Interviewer: A target surface that mixes positive charge with exposed greasy and aromatic side chains poses a chemical problem: a binder has to neutralize the first and bury the second, using the same few helical turns. Our case is cytochrome c oxidase assembly factor 6 from the green alga Chloropicon, and the starting binder is an 89-residue minibinder.
The target sequence: MTVEEVKQFARRKGRRACHDARDAFYKCLEDSGVPDWRRGDAVPRSCAKSRKAYESECPASWVVHFDQTYAHNKAVAQFLQEKVQQGGRRTS
The starting binder: MSEVKREVERKVKRYKRQFRALRRLARRRRREGASKALDEEIEDRGDTLMERVMILMLELPEGITPEIKRILGRILMRINDILEELEAN

In silico complex, binder last:
């Protein structure tokens, strides 16, 4: 992004457009049955358009951050939902 | 390089203080509820600080440590969280 694009993004509430596009992409993932999608995974064909829009509306570093937060929140929610320790630690 | 680096460090310190002030306002809103005056102050300070942090990140000299980049990135995302919360009503 350029300095002028940053000023426009911050001043014109372009954040809302970015957030809406982000949410549309994540909704698409859930509607497509890919609840464990992570950054780096193939984007489902049915979500290619929403992914492209999301990447065009948001700064690239924000996309990285939001994708990491999405994956983290899904993993935490899955862990709590299972309520069972499957025996053993994961290391990585 | 050392003068440019010191200027960057001064800005980072200033923006951290401004973020802490913004965060105090956001915490007050959560405890005491929204008001027109409080919401306007949070939005104005948040928009201004976001612009400043984003511009600084674009203009960082190539010799800047990765830690400074990480600090600014975290501040930026936390500002966004506050402003997004404000917009959600």
């Amino acid at each position: 992004m350029t300095v002028e694009e940053v000023k426009q993004f911050a001043r014109r509430k372009g954040r809302r457009a970015c957030h809406d596009a982000r949410d549309a992409f994540y909704k698409c993932l859930e509607d497509s049955g890919v609840p464990d999608w992570r950054r780096g995974d193939a984007v489902p064909r049915s979500c290619a358009k929403s992914r492209k829009a999301y990447e065009s509306e948001c700064p690239a570093s924000w996309v990285v951050h939001f994708d990491q937060t999405y994956a983290h929140n899904k993993a935490v929610a899955q862990f709590l939902q299972e309520k069972v320790q499957q025996g053993g630690r994961r290391t990585s | 390089m050392s003068e440019v680096k010191r200027e960057v460090e001064r800005k980072v310190k200033r923006y951290k203080r401004q973020f802490r002030a913004l965060r105090r306002l956001a915490r007050r809103r959560r405890r005491e509820g929204a008001s027109k005056a409080l919401d306007e102050e949070i939005e104005d300070r948040g928009d201004t600080l976001m612009e400043r942090v984003m511009i600084l990140m674009l203009e960082l000299p190539e010799g800047i440590t990765p830690e400074i980049k990480r600090i600014l990135g975290r501040i930026l995302m936390r500002i966004n969280d506050i402003l997004e919360e404000l917009e959600a009503n």
How does the binder meet that surface at the outset?

Designer: With two helices. On helix 2, the binder's M50, M54, I55 and L58 are modelled against an apolar stretch that includes the target's M1, V3, V6, F9 and W62. D47 on the same helix pairs with the target's R15, and E51 lies against its K7. On helix 3, L76 and M77 cover W62, N80 hydrogen-bonds to H19, L83 touches R15, and E84 and E87 form salt bridges with R22 and R15. Keep in mind that every structure and every binding effect we discuss is a model's reasonable guess, not a measurement.

Interviewer: Start with a double mutant of that design, L58->N on helix 2 plus N80->S on helix 3. The pair would impair recognition of the target. True?

Designer: True, recognition is predicted to be impaired, and by a large margin. In the starting design L58 sits among the target's M1, T2, V3 and V6, while N80 bonds to H19 and rests on W62. The model gives no dependable placement for either new side chain. Putting a polar asparagine into an apolar pocket is a likely problem, but the two substitutions come together, so the blame can't be divided. The starting design remains the current lead.

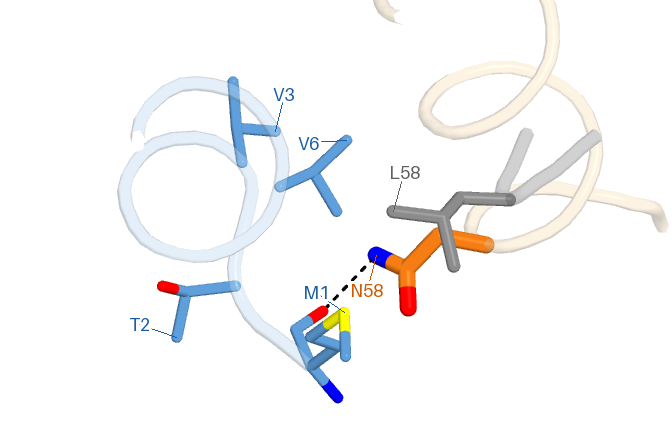
Close-up of L58->N, with the old side chain gray, the new one orange and the target's M1, T2, V3 and V6 in blue. Each close-up shows one of several predicted models, with close polar atoms joined by dashes; a bond that most other predictions lack is treated as absent in the text.

Interviewer: Next, M54->F on helix 2, alone. Is it deleterious to binding of the target?

Designer: Yes, deleterious, with a large predicted loss. M54 nestles against the target's M1, V6 and F9. Phenylalanine is also apolar, yet its position can't be modelled with confidence. My inference is that a rigid, bulky ring fits poorly where a slim, flexible chain did well. The lead doesn't change.

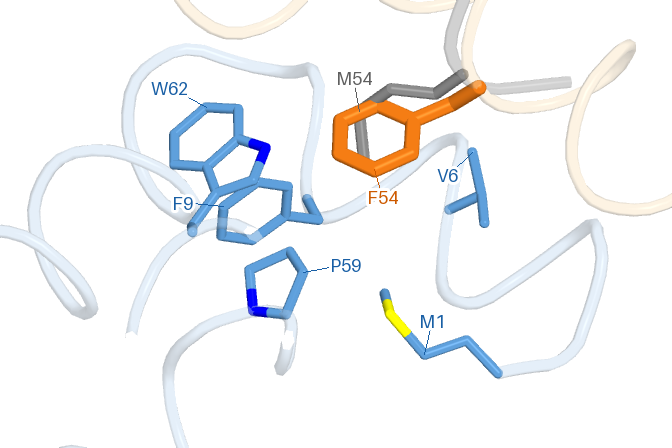
Close-up of M54->F beside the target's M1, V6, F9, P59 and W62.

Interviewer: Same swap one turn earlier: M50->F. Can I order it without worrying about losing binding?

Designer: No, binding likely drops, and the predicted drop is large. M50 lies against the target's R15 and W62, and F50 has no trustworthy pose to compare with it. Bulk may again be the trouble, though without a reliable pose that is only a guess. We stay with the starting design.

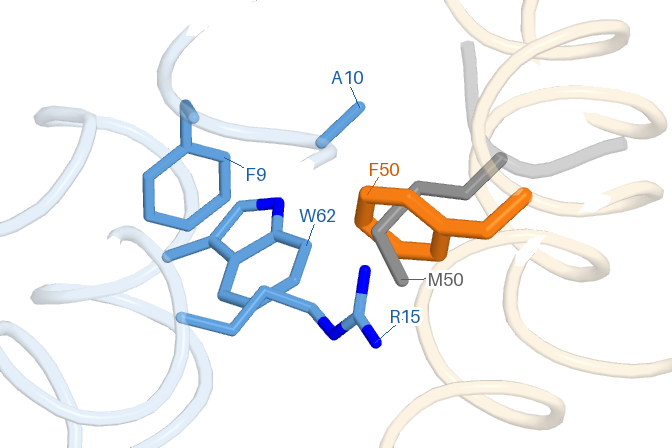
Close-up of M50->F beside the target's F9, A10, R15 and W62.

Interviewer: Now a pair: I55->V on helix 2 and E87->T on helix 3. Should I prioritize it when choosing which binders to make?

Designer: No particular reason; predicted binding is essentially unchanged. I55 packs against the target's V3 and K7, and the smaller valine only grazes V3 and V6. E87 gives up its salt bridge with R15, since T87 makes no lasting contact. The contacts shrink without a visible penalty, which suggests that neither side chain is carrying much here, unless one change offsets the other. With no gain, the pair isn't carried forward.

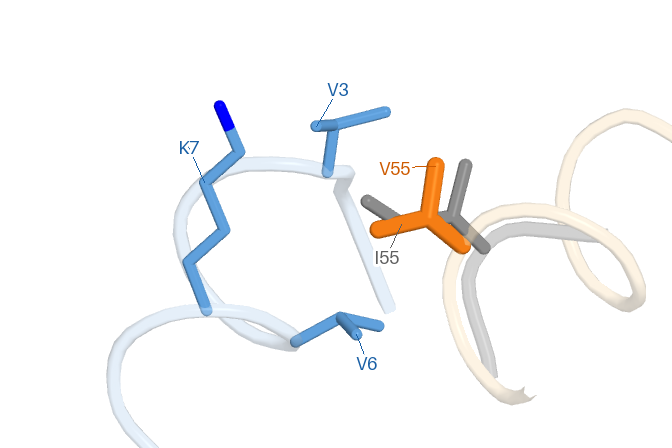
Close-up of I55->V beside the target's V3, V6 and K7.

Interviewer: Another pair, I55->D with E84->W on helix 3. If we swap in that variant, does the binder hold onto the target any differently?

Designer: Yes, it is expected to lose hold, badly. I55 starts out against V3 and K7, while E84 packs on the target's H19 and pairs with R22. Neither replacement is placed with confidence. Tryptophan removes the negative charge that faces R22, and aspartate brings charge to a spot beside a valine; either could hurt, and the pair can't say which does. The lead stands.

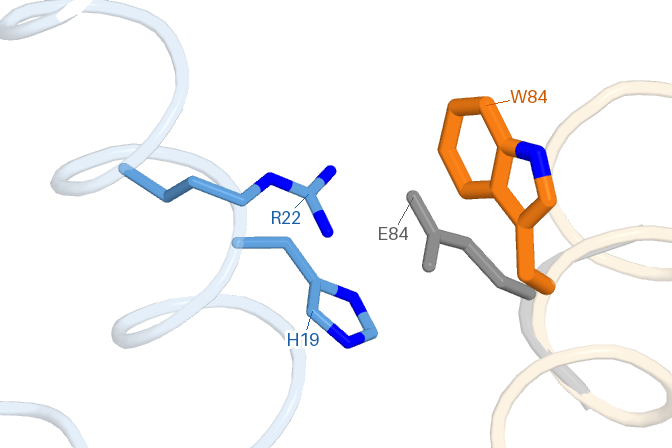
Close-up of E84->W, laid onto the earlier design's pose, with the target's H19 and R22.

Interviewer: Back to helix 2 for E51->H. This substitution would impair recognition of the target. True?

Designer: True, recognition is predicted to be strongly impaired. E51 lies along the target's K7, and the model can't settle on a pose for H51. The plain inference is charge: glutamate complements a lysine, and histidine doesn't. The starting design is still the current lead.

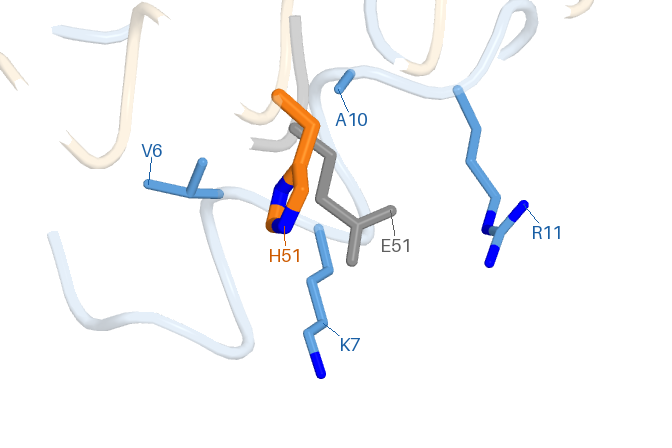
Close-up of E51->H beside the target's V6, K7, A10 and R11.

Interviewer: Then two changes on helix 3, E67->R and N80->D. Is this double mutant deleterious to binding of the target?

Designer: No, it is predicted to be advantageous, a clear step up. The contacts don't really explain it. Residue 67 makes no lasting contact with the target either before or after, and D80 keeps what N80 had, the hydrogen bond to H19 and the packing on W62. A negative charge at 80 might suit a surface this rich in arginine, but that is an inference, and the pair doesn't isolate it. Both substitutions are carried forward, so the current lead now has R67 and D80.

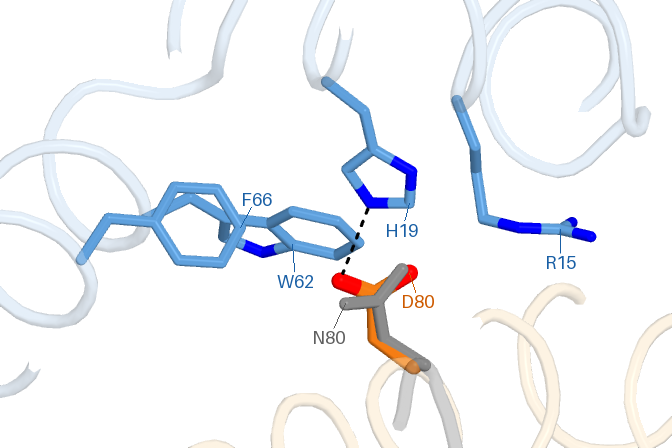
Close-up of N80->D beside the target's R15, H19, W62 and F66.

Interviewer: On that new lead, M77->N together with L83->D, both on helix 3. Can I order this mutant without worrying about losing binding?

Designer: No, binding likely drops, by a plain margin. M77 covers the target's W62 and H65; N77 keeps only H65. L83 hardly meets R15 in the lead, whereas D83 forms salt bridges with both R12 and R15, and D47 picks up a hydrogen bond to the backbone of R12. So the mutant gains polar contacts and still comes out behind. Lost apolar cover on the tryptophan is a plausible reason, though the pair can't prove it. Neither change is kept.

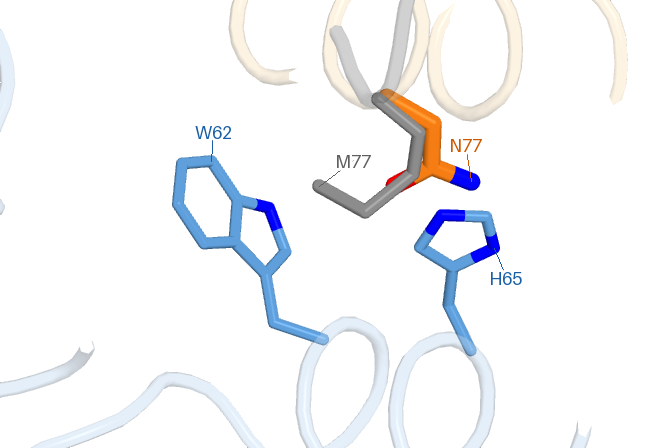
Close-up of M77->N beside the target's W62 and H65.

Interviewer: D80->S, by itself. Should I prioritize it when choosing which binders to make?

Designer: No, deprioritize it; predicted binding falls a long way. D80 bonds to the target's H19 and rests on W62, and S80 can't be placed reliably. Serine is shorter and uncharged, so it probably can't do the same job. This is a single substitution, so the loss does belong to position 80. D80 stays.

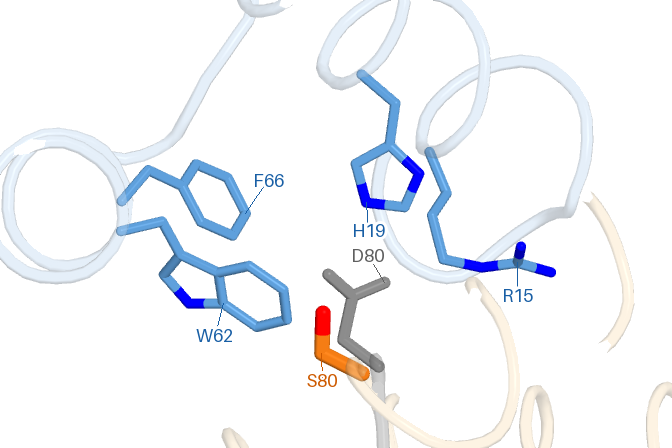
Close-up of D80->S beside the target's R15, H19, W62 and F66.

Interviewer: Further along helix 3, E84->K with E87->L. If we swap in that variant, does the binder hold onto the target any differently?

Designer: Yes, it is predicted to lose hold, by a large margin. In the current lead E84 packs on H19 and pairs with R22, with the target's like-charged D23 uncomfortably near, and E87 pairs with R12. The new side chains have no dependable pose. Lysine would set positive charge against positive charge at R22, which is the likeliest trouble, although the two changes aren't separated. The lead is unchanged.

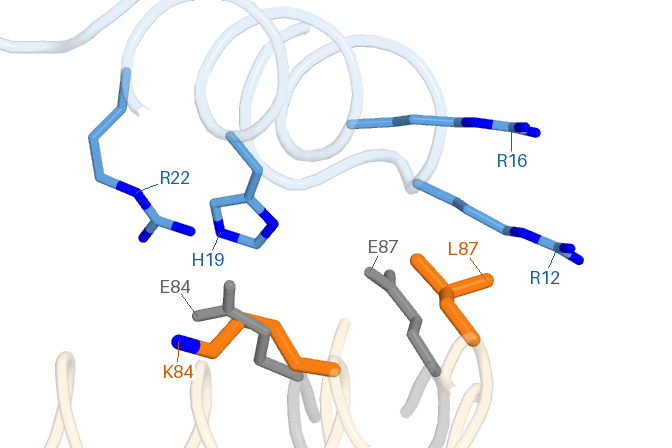
Close-up of E84->K and E87->L beside the target's R12, R16, H19 and R22.

Interviewer: G73->F, also on helix 3. It would impair recognition of the target. True?

Designer: Not true; recognition is predicted to improve, and by a lot. G73 has no side chain to offer and makes no lasting contact. F73 packs on the target's S61, W62 and H65. The inference is simple: a large aromatic ring covers aromatic surface that glycine leaves bare. F73 joins R67 and D80 in the current lead.

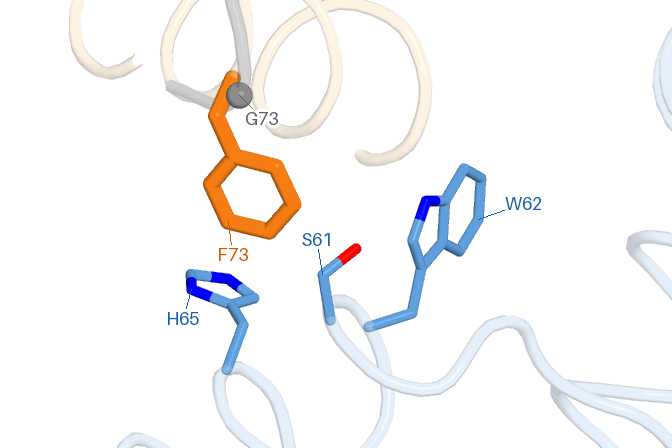
Close-up of G73->F beside the target's S61, W62 and H65.

Interviewer: With F73 in place, take I55->T and E87->A together. Is the pair deleterious to binding of the target?

Designer: No, it is predicted to be neutral. I55 packs on V3 and K7, and T55 merely brushes V6. E87 only skims R16 and H19 in this lead, and A87 touches nothing steadily. As with the valine and threonine pair, trimming both places costs little overall. It gains nothing either, so the lead keeps I55 and E87.

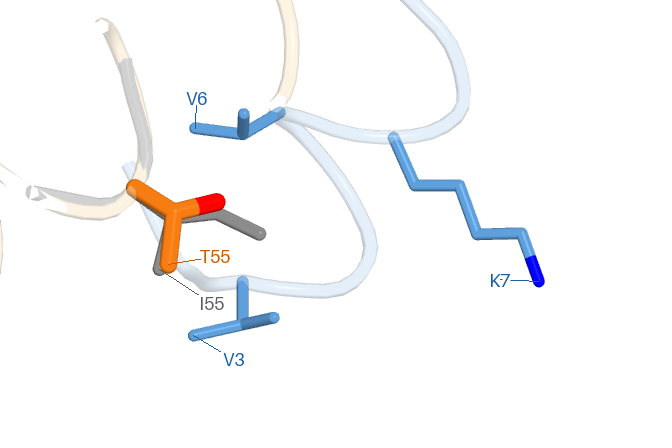
Close-up of I55->T beside the target's V3, V6 and K7.

Interviewer: What about F73->A? Can I order it without worrying about losing binding?

Designer: No, binding likely drops, and sharply. F73's contacts with S61, W62 and H65 all vanish, because A73 makes no steady contact. L83 does pack on R15 in this mutant, but that doesn't compensate. Alanine is apolar too, so the inference is that position 73 needs size as well as greasiness. F73 stays.

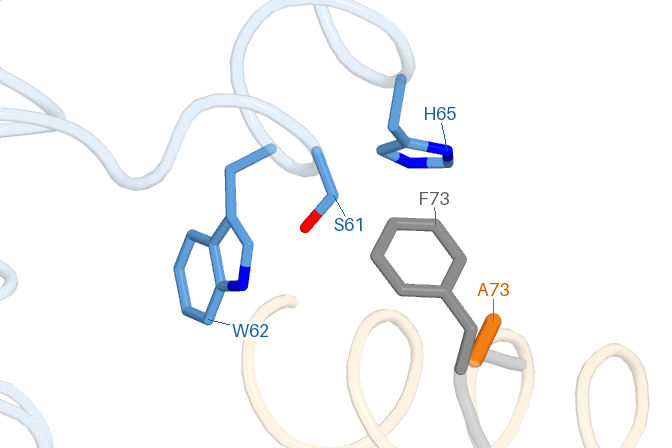
Close-up of F73->A beside the target's S61, W62 and H65.

Interviewer: E51->H again, now in the current lead and paired with E59->K on helix 2. Should I prioritize this mutant?

Designer: No, deprioritize it; predicted binding falls, by a plain margin. In this lead E51 packs on K7 and also pairs with the target's R11. H51 still packs on K7 but loses the salt bridge. Residue 59 only skims V3, whether glutamate or lysine. Losing the acid at 51 is the likelier cause, in line with the earlier single mutant, but the lysine can't be cleared. Neither change is adopted.

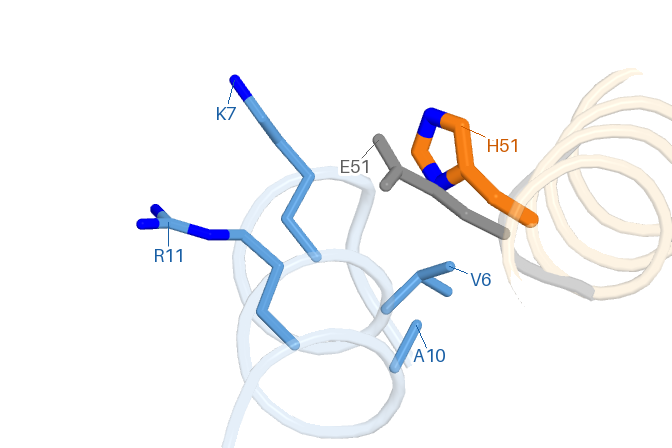
Close-up of E51->H beside the target's V6, K7, A10 and R11.

Interviewer: M54->I, then. If we swap it in, does the binder hold onto the target any differently?

Designer: Yes, it is predicted to lose hold, by a large margin. M54 reaches M1, V6 and F9, while I54 keeps only V6, and neighboring L58 loses its contact with M1. Isoleucine is just as greasy but shorter and branched, so it probably can't span the same patch. M54 remains.

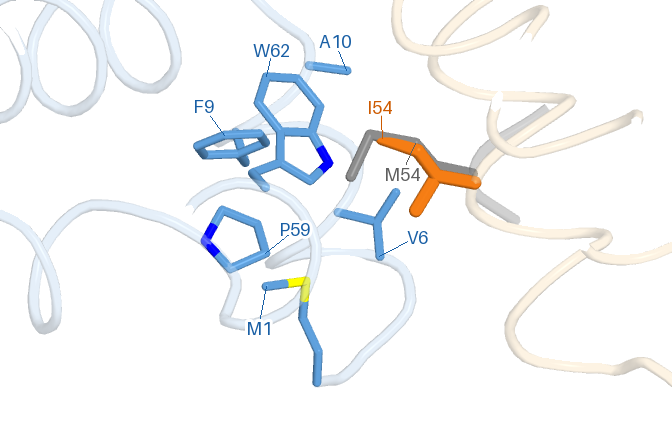
Close-up of M54->I beside the target's M1, V6, F9, A10, P59 and W62.

Interviewer: D47->E, one acid for another on helix 2. It would impair recognition of the target. True?

Designer: Not true; recognition is predicted to improve, by a clear margin. D47 has a salt bridge with R15. E47 keeps it, packs on R11 and R15, and adds a hydrogen bond to the backbone of R12. On helix 3, L83 now packs on R15, and E87 packs on R12 and pairs with R15. The likely reason is reach: same charge, slightly longer chain. E47 is carried forward alongside R67, F73 and D80.

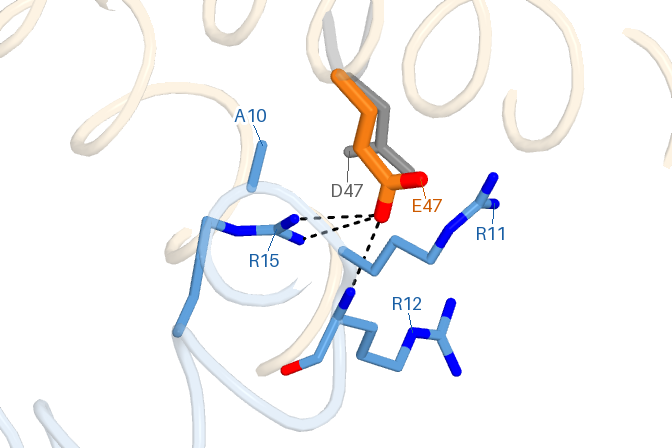
Close-up of D47->E beside the target's A10, R11, R12 and R15.

Interviewer: And M54->R in that lead. Is it deleterious to binding of the target?

Designer: Yes, deleterious, with a large predicted loss. R54 still packs on V6 and F9 but gives up M1, and so does L58. E47 no longer packs on R15, although D80 gains a salt bridge there. Arginine has the length, but it brings positive charge to a greasy patch on an already positive target. The lead keeps M54.

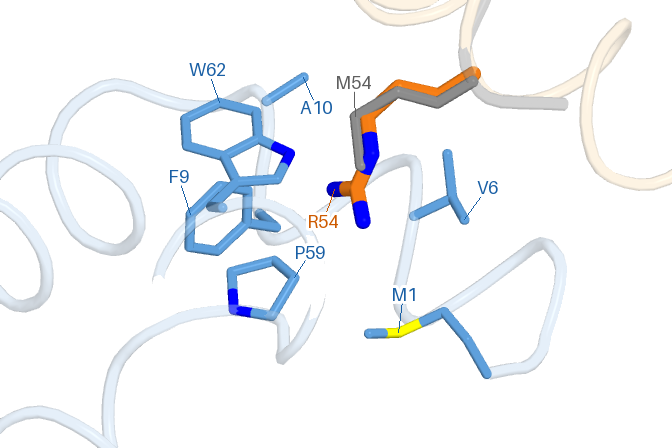
Close-up of M54->R beside the target's M1, V6, F9, A10, P59 and W62.

Interviewer: So where does that leave the best design?

Designer: The overall best is the lead with D47->E, E67->R, G73->F and N80->D. It is predicted to bind far better than the start, and its interface is modelled with confidence.
The final binder: MSEVKREVERKVKRYKRQFRALRRLARRRRREGASKALDEEIEDRGETLMERVMILMLELPEGITPRIKRILFRILMRIDDILEELEAN

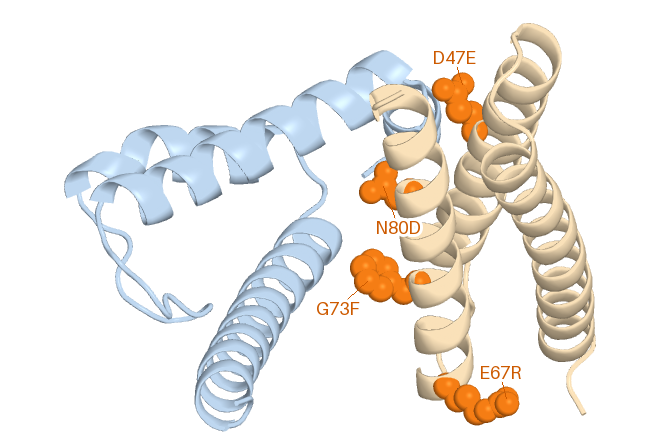
The whole final complex, target pale blue and binder pale orange, with the side chains that differ from the start as orange spheres.

Interviewer: What does this target want from a binder?

Designer: The predictions favor a greasy core flanked by acids. At 54, facing M1, V6 and F9, they favor methionine: long, slim and uncharged. Phenylalanine, isoleucine and arginine all fare far worse there. Methionine is also favored over phenylalanine at 50. At 73, a large aromatic covers S61, W62 and H65, and alanine is much too small. Leucine at 58 and methionine at 77 look worth keeping, though each was replaced only as part of a pair.

For the basic residues, the predictions favor glutamate at 47, reaching R11, R12 and R15, and glutamate at 51 near K7, where histidine does poorly. At 80, aspartate keeps H19 and W62 engaged and serine fails; whether it truly beats asparagine is open, because E67->R came with it. Glutamate at 84 suits R22, but both tests there were paired.

Positions 55 and 87 look more forgiving: trimming them together changes little, though harsher swaps there appeared in failing pairs. What to avoid is positive charge facing the arginines, polar groups in the greasy core, and trading cover on W62 for extra salt bridges, with the caution that the evidence for that last point comes from a single pair.